# Side-chain swaps in a nanobody against ariadne-2

The target was probable protein ariadne-2 from Cyprinoidei, possibly a single domain of it: MSNDEKRYDGSETDIKFVKRCCDIDPYDDDPNVLRAELSCGHVTAPQTLTDYCRIQLEQGKPELICPKCKQQWSYIEVRKLAKLTPEEHQNFEENLAKNAARKMVDIKNVSILPSHLLSSHVLKVG

The starting binder was a nanobody (VHH) of 114 residues: DVQLQESGGGLVQAGGSLRLSCAASGSISSFFILGWWRQAPGKEREFVARINPSMSPALADSVKGRFTISIDSAENTLALQMNRLKPEDTAVYYCFALTTDEYWGQGTQVTVSS

Structure prediction before any mutation:
Amino acid sequence: MSNDEKRYDGSETDIKFVKRCCDIDPYDDDPNVLRAELSCGHVTAPQTLTDYCRIQLEQGKPELICPKCKQQWSYIEVRKLAKLTPEEHQNFEENLAKNAARKMVDIKNVSILPSHLLSSHVLKVG
Amino acid sequence: DVQLQESGGGLVQAGGSLRLSCAASGSISSFFILGWWRQAPGKEREFVARINPSMSPALADSVKGRFTISIDSAENTLALQMNRLKPEDTAVYYCFALTTDEYWGQGTQVTVSS
């Protein structure tokens, strides 16, 4: 259907190429398509990784997590394996920063422990 | 939490058409994969069709050329247009959505009489 999907051509450096089916979209199974193994051991094509991560970031997720094993991917890995364009990279970084900042505000709002719990731990340690 | 509701199932003669719809409780464009699976009596649930964010459909070989999957932006629904229906298409059809988690509708019955 679409001929505009990003694909690996094998010239990319520091990518572990495989021909196994995609784990993230299991209906992406063309045996002639080159795919990559992520750090978690699961397999992706570059457009699939781009689309999955974009949606996670748009939903406010502050980390990029494998849908199969829940292991976190570093952004460096995602940027490389998804073959992000400069525009995609900019959008991803903006959303990552925004989502991380929102998480920091949420942590500060929740990090105030009830006084009896905080007092008990702090005083008894001393 | 995501809720999915199928509609459009029913009884139809072989050669006929039906259009299934799936409404989501949130924006349907927020899902990574949307699709349809079906289960006939005594059989395992089987893949019918899915669409991804690039609007690239994948369809089971048994329905290619007869079924079309699409998103109706105006109604915020996933649709399955089923043409030239055969008795072997008789099944409960389930709407499926994937984000980080899987979501399933309760299903809608499609019955194709010979």

The site combined an acidic target loop, running from I24 to D29, with a helical stretch from Q47 to Q59. In the starting complex, binder W37, F47 and R50 gathered around target Y27, and R50 formed a salt bridge with target D25. Binder F32 lay between loop and helix, while binder S30, P53 and T100 met the helix.

All structures and effects on binding described here were predicted by computation, not measured in a laboratory. Residues are numbered sequentially along each chain, not by an antibody scheme. Each variant was made from, and compared with, the best design so far, called the template.

## Variant 1: S56F

After S56F, the modelled interface was plausibly as stable as before. Binder S56, in CDR2, had no steady partner, whereas phenylalanine rested against target E5. Elsewhere, binder S54 gained a hydrogen bond to target D51, and binder T100 lost one to target Q56. These changes may have offset each other, and the swap was not kept.

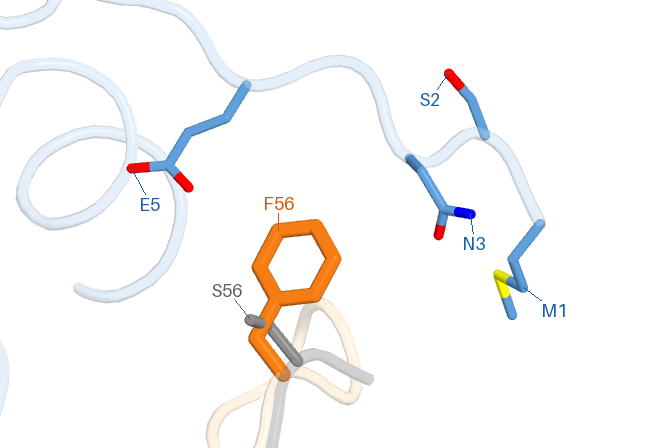
S56F near target M1, S2, N3 and E5, with the old side chain gray, the new one orange and target residues blue. Here and below, any dashes link polar atoms that lie close in one sampled model; a bond that most other predictions lack is treated as absent in the text.

## Variant 2: A58K/T99L

A58K/T99L was worth a look because it improved predicted binding. In CDR2, binder A58 had only grazed target Y27, but lysine lay against that ring and formed a salt bridge with target D29. In CDR3, binder T99 had brushed target Y52, Q56 and Q59, and leucine settled against Q59. A long, positive side chain plausibly suited the aromatic and acidic loop, although neither swap was tested alone. Both entered the template.

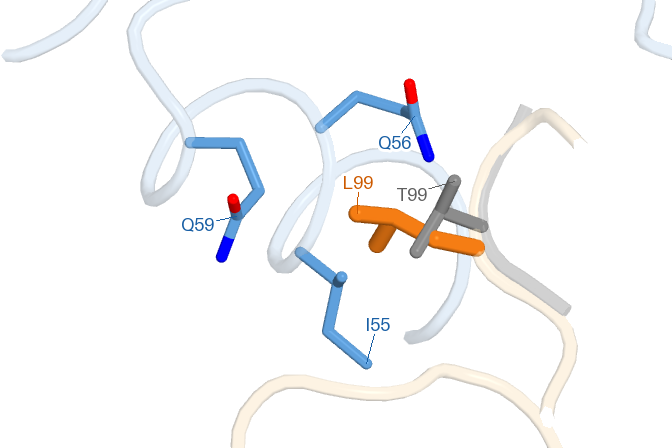
T99L beside target I55, Q56 and Q59.

## Variant 3: S54G

S54G rendered the binder less sticky toward the target in the prediction. The hydroxyl of this CDR2 serine had hydrogen-bonded to target D51, which glycine scarcely reached, and binder P53 also lost its contact with D51. New contacts from binder F32 to target T48 and binder W37 to target Y27 apparently did not compensate. Serine was retained.

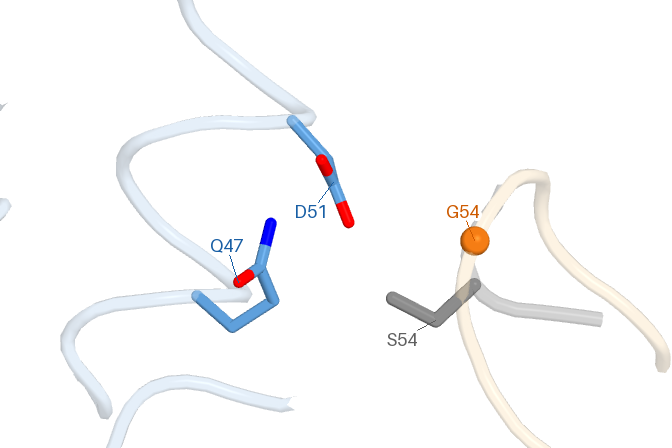
S54G beside target Q47 and D51.

## Variant 4: R50P

For R50P, computed binding was greatly weakened relative to the template. Binder R50, in CDR2, had paired with target D25 and lain against Y27, whereas proline touched target P26. The binder shifted, gaining backbone hydrogen bonds to target Y27 but losing the contact of its own F47 with that ring. Loss of the salt bridge probably mattered, perhaps compounded by proline's constraint on the backbone. The template was unchanged.

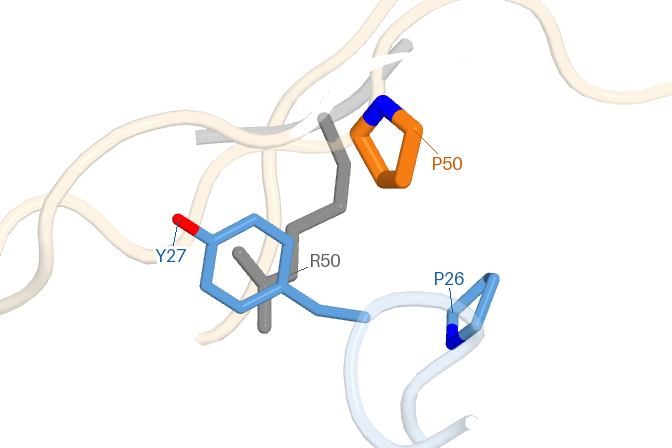
R50P near target P26 and Y27, with the old binder laid onto the new pose.

## Variant 5: F32H

The predicted interface after F32H was about as stable as the template's. Binder F32, in CDR1, had touched target I24, D25, D51, Y52 and I55. Histidine kept I24 and Y52 and added a hydrogen bond to the backbone of I24. With contacts also gained and lost elsewhere, the smaller, polar ring seemed to make an even trade, and it was not adopted.

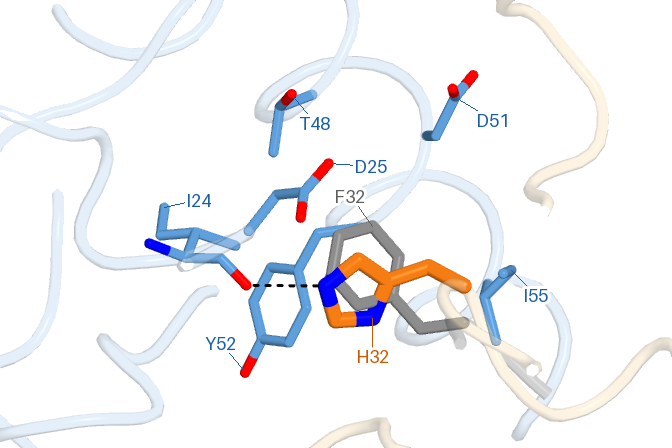
F32H among target I24, D25, T48, D51, Y52 and I55.

## Variant 6: R50F

R50F was notable because it severely impaired predicted binding. Phenylalanine could not reproduce arginine's salt bridge with target D25, even if its ring might in principle have suited target Y27. The binder could not be placed reliably, so no new contacts could be interpreted. Arginine stayed.

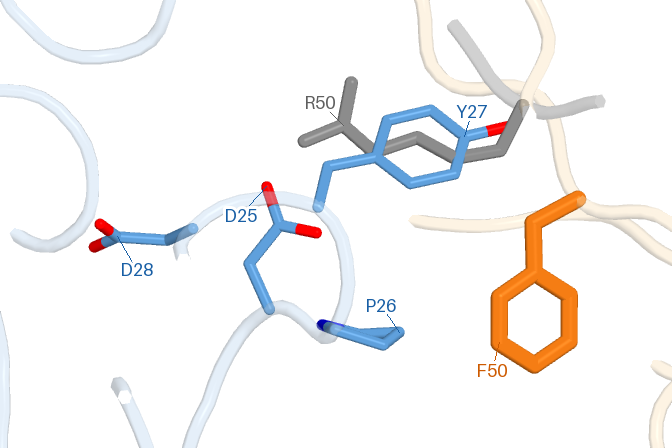
R50F near target D25, P26, Y27 and D28.

## Variant 7: R50L

R50L left the modelled binder less sticky. Leucine lay against target P26 and Y27, and binder S30 picked up a contact with target Q59, but the salt bridge to target D25 was gone. Nonpolar contact with the loop appeared to replace only part of what arginine supplied, and the swap was dropped.

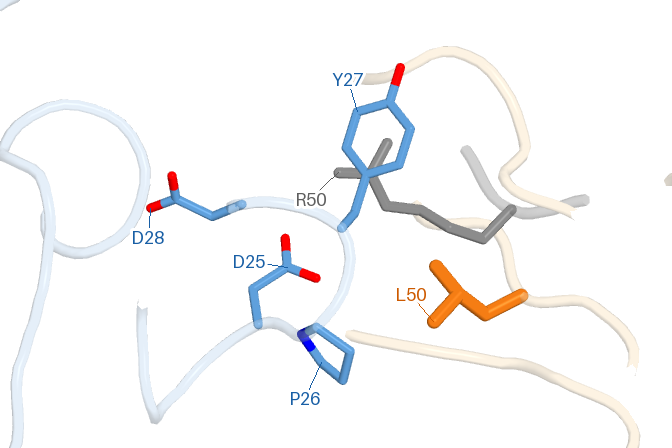
R50L beside target D25, P26, Y27 and D28.

## Variant 8: F32R

With F32R, predicted binding fell far below that of the template. Arginine formed salt bridges with target D25 and D51 and touched T48, but gave up phenylalanine's contacts with target I24, Y52 and I55. The binder moved, and its F47 and R50 came away from target Y27. The new charge pairs thus seemed to come at the expense of the existing fit, and the swap was discarded.

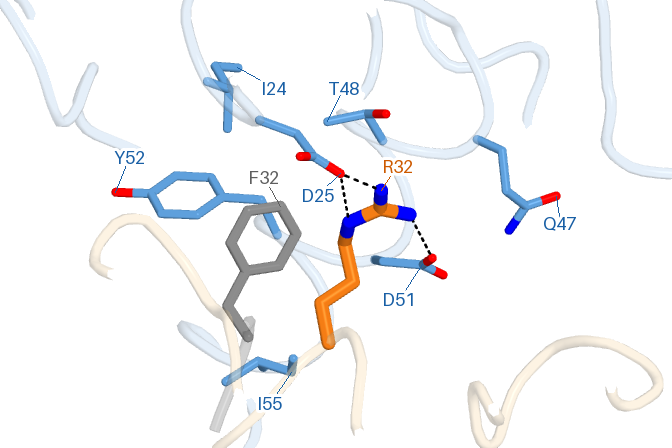
F32R among target I24, D25, T48, D51, Y52 and I55.

## Variant 9: L99N

After L99N, the computed interface was plausibly no more or less stable. Leucine's contact with target Q59 gave way to a hydrogen bond from asparagine to target Q56, while binder T100 lost its own bond to Q56. In effect, one CDR3 residue took over its neighbour's partner, which may explain the neutral result. Leucine remained.

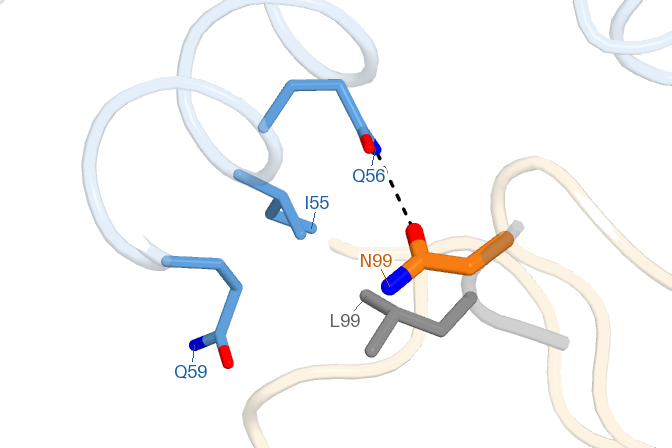
L99N beside target I55, Q56 and Q59.

## Variant 10: R50I

R50I merited attention because it sharply reduced expected binding. Isoleucine still touched target Y27 but could not pair with D25, and binder P53 lost contact with target D51. The missing charge was again a likely cause, though the contacts did not clearly explain why isoleucine fared worse than leucine. The swap was not kept.

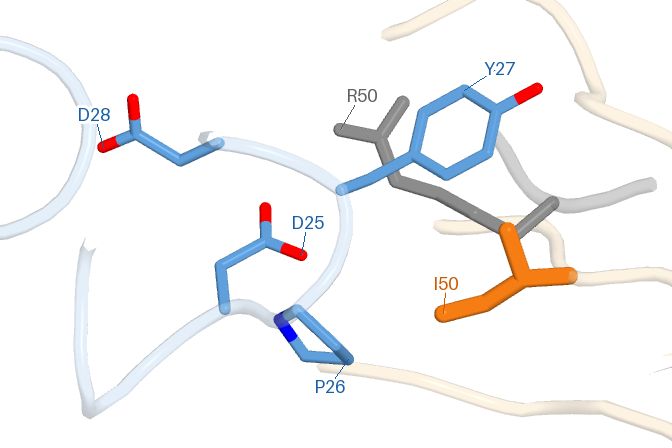
R50I beside target D25, P26, Y27 and D28.

## Variant 11: R50N

R50N was predicted to make the binder less sticky. Asparagine preserved the contact with target Y27, and the only evident loss was the salt bridge to target D25. This suggested that a short, neutral polar group could not stand in for arginine's reach and charge. The template kept R50.

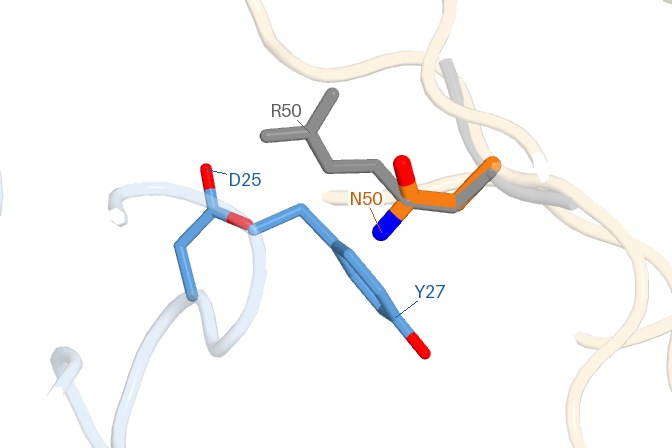
R50N near target D25 and Y27, with the old binder laid onto the new pose.

## Variant 12: F32L

For F32L, computed binding improved relative to the template. Leucine touched only target I24 and D51, a smaller footprint than phenylalanine's. Around it, binder I33 reached target Y27, binder W37 hydrogen-bonded to that tyrosine, and binder S30 made a backbone hydrogen bond to target Q59, although CDR3 lost contacts with target Q56 and Q59. Histidine had brought the same surrounding changes without benefit, so the advantage may have lain in leucine's compact, nonpolar shape. F32L joined the template.

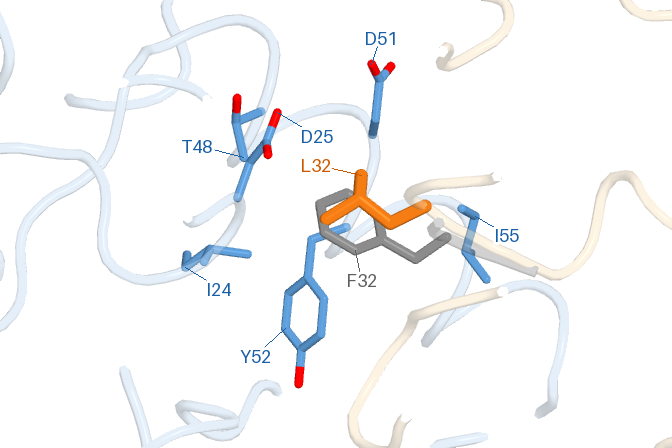
F32L among target I24, D25, T48, D51, Y52 and I55.

## Variant 13: S56F

On the current template, S56F gave a modelled interface that was plausibly less stable. Serine had grazed target N3 and E5, whereas phenylalanine spread over N3, D4, E5 and Q47. Binder S30 lost its bond to target Q59, and binder T100 left target Y52. A ring on this polar patch perhaps offered too little to cover those losses. The same swap had earlier been neutral, so its effect appeared to depend on context. It was again left out.

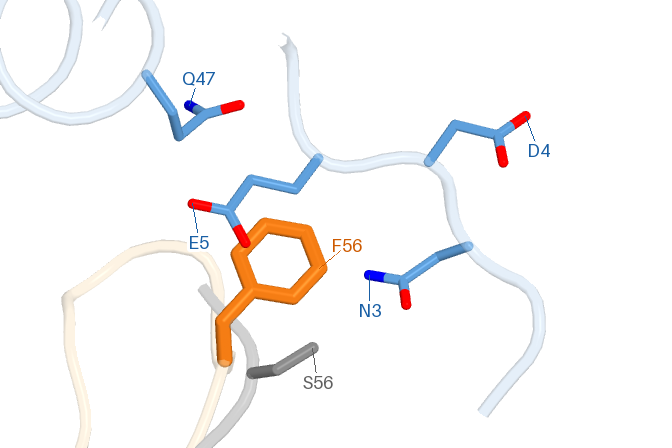
S56F beside target N3, D4, E5 and Q47.

## Variant 14: S54R

S54R was of interest because it impaired predicted binding. Binder S54 had touched target Q47 and hydrogen-bonded to D51. Arginine lay against both, yet formed neither that bond nor a salt bridge, and binder S30 lost its bond to target Q59. The long side chain was probably ill placed to use its charge on so close a partner. Serine stayed.

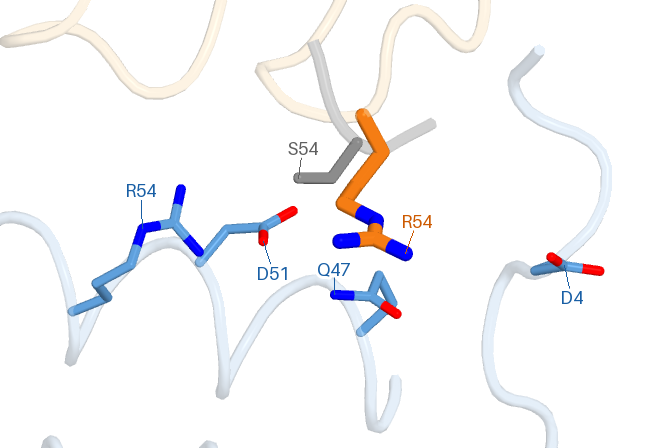
Binder swap S54R near target D4, Q47, D51 and R54.

## Variant 15: S54E

S54E made the binder far less sticky in the model. Glutamate replaced the hydrogen bond to target D51 with a negative charge close to that aspartate. Glycine and arginine had also forfeited the bond, and added repulsion plausibly accounted for the larger penalty here. The swap was rejected.

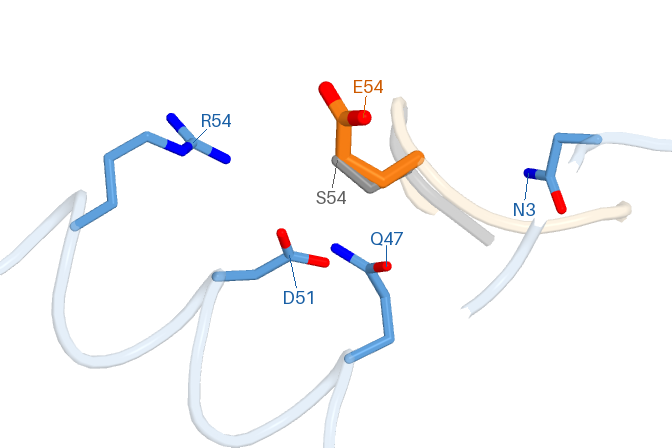
Binder swap S54E near target N3, Q47, D51 and R54.

## Variant 16: L99K

With L99K, expected binding was much weaker than the template's. Binder L99 by now rested on target Y52 and I55, whereas lysine touched Q59 instead. Binder L32 traded target I24 for I55, and binder F96 lost target Y27. Since neutral asparagine had been tolerated on an earlier template, lysine's charge or length seemed a likelier cause than polarity alone. Leucine was retained.

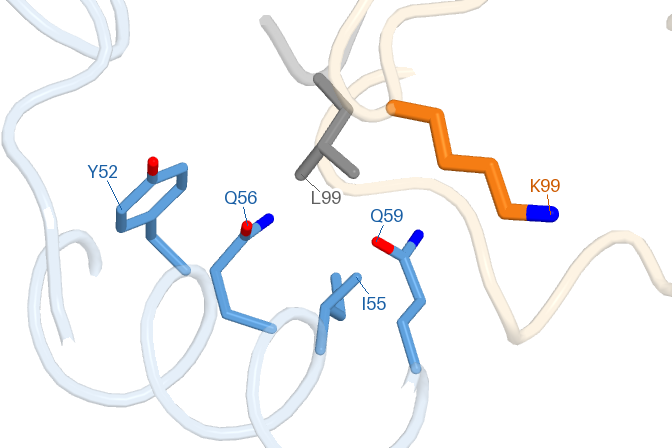
L99K beside target Y52, I55, Q56 and Q59.

## Variant 17: T100Q

The interface after T100Q was predicted to be about as stable as before. Binder T100, in CDR3, had lain against target Y52 and P67. Glutamine kept P67 and hydrogen-bonded to Y52, while binder S30 lost its bond to target Q59. The exchange apparently balanced, and the template stood.

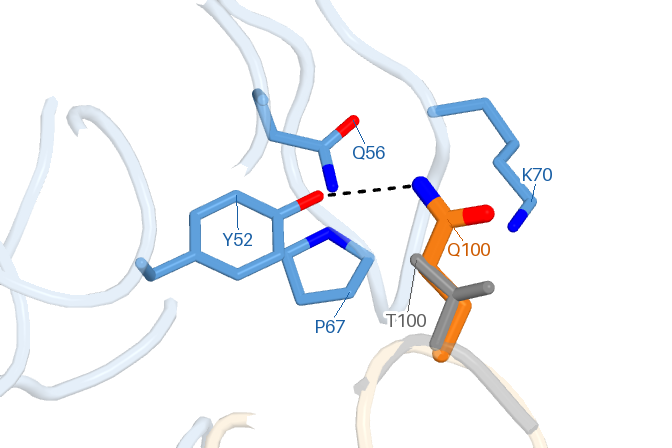
T100Q near target Y52, Q56, P67 and K70.

## Variant 18: F31L/L32E

F31L/L32E deserved a look because it greatly impaired computed binding. In CDR1, binder F31 had only brushed target I55, while binder L32 sat against target I24 and D51. No dependable placement emerged for the variant. Glutamate might have been repelled by target D25 and D51, but the effects of the two swaps could not be separated. Neither was kept.

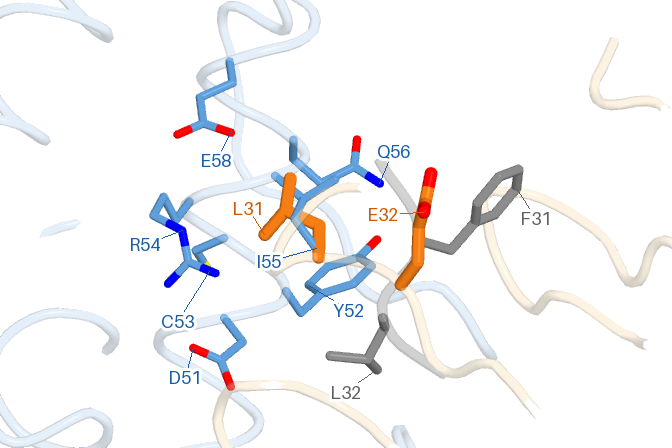
F31L/L32E near target D51, Y52, R54 and I55, with the variant laid onto the earlier design's pose.

## Variant 19: P53A

P53A rendered the binder stickier toward the target in the prediction. In this template, binder P53 of CDR2 had no lasting contact, whereas alanine rested against target D51. Removing the proline ring may have let the loop settle closer to the helix. The swap was carried forward.

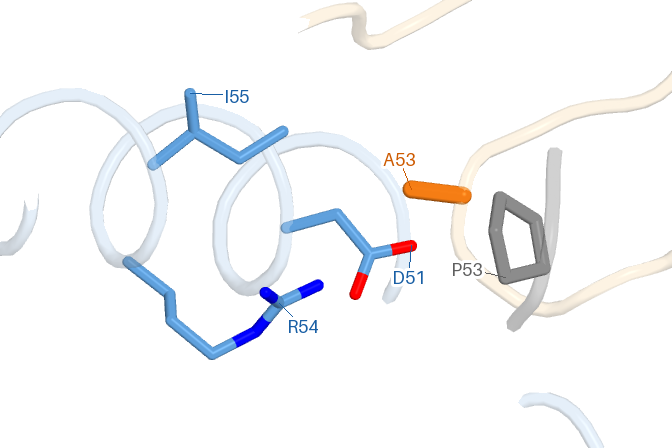
P53A beside target D51, R54 and I55.

## The design with F32L/P53A/A58K/T99L

The best design overall was variant 19: DVQLQESGGGLVQAGGSLRLSCAASGSISSFLILGWWRQAPGKEREFVARINASMSPKLADSVKGRFTISIDSAENTLALQMNRLKPEDTAVYYCFALLTDEYWGQGTQVTVSS

Its predicted binding was far better than that of the starting nanobody, and its interface was modelled with confidence.

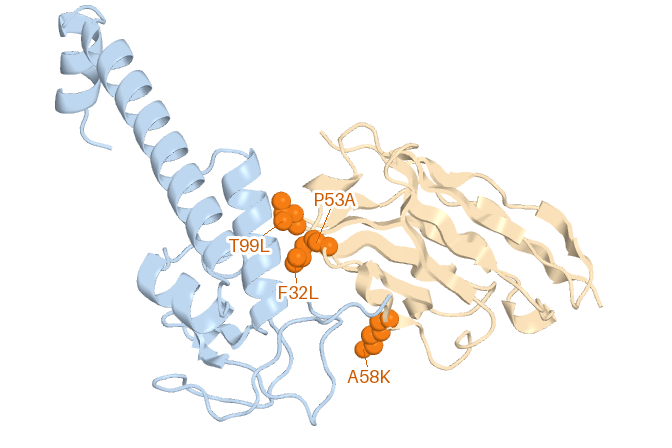
The final complex, with the target pale blue, the binder pale orange and the side chains of F32L/P53A/A58K/T99L as orange spheres.

## What the target wanted from a binder

At the acidic loop, the predictions favored enclosing target Y27 with binder I33, W37, F47, R50, K58 and F96, with positive charges reaching the nearby aspartates. Binder R50, paired with target D25, outperformed every replacement tried. Binder K58 paired with target D29, although its benefit was seen only together with T99L.

Along the helix, they favored modest side chains around target D51: leucine at binder position 32, alanine at 53 and a hydrogen-bonding serine at 54. Uncharged residues suited binder positions 99 and 100, near target Y52, and binder S56, which finally bonded to target E5, gained nothing from becoming aromatic.

The predictions argued against removing binder R50, placing an acid beside target D51, or putting arginine at binder positions 32 or 54 or lysine at 99. Acidic as the site was, positive charge was favored only where it reached a partner without disturbing the surrounding fit.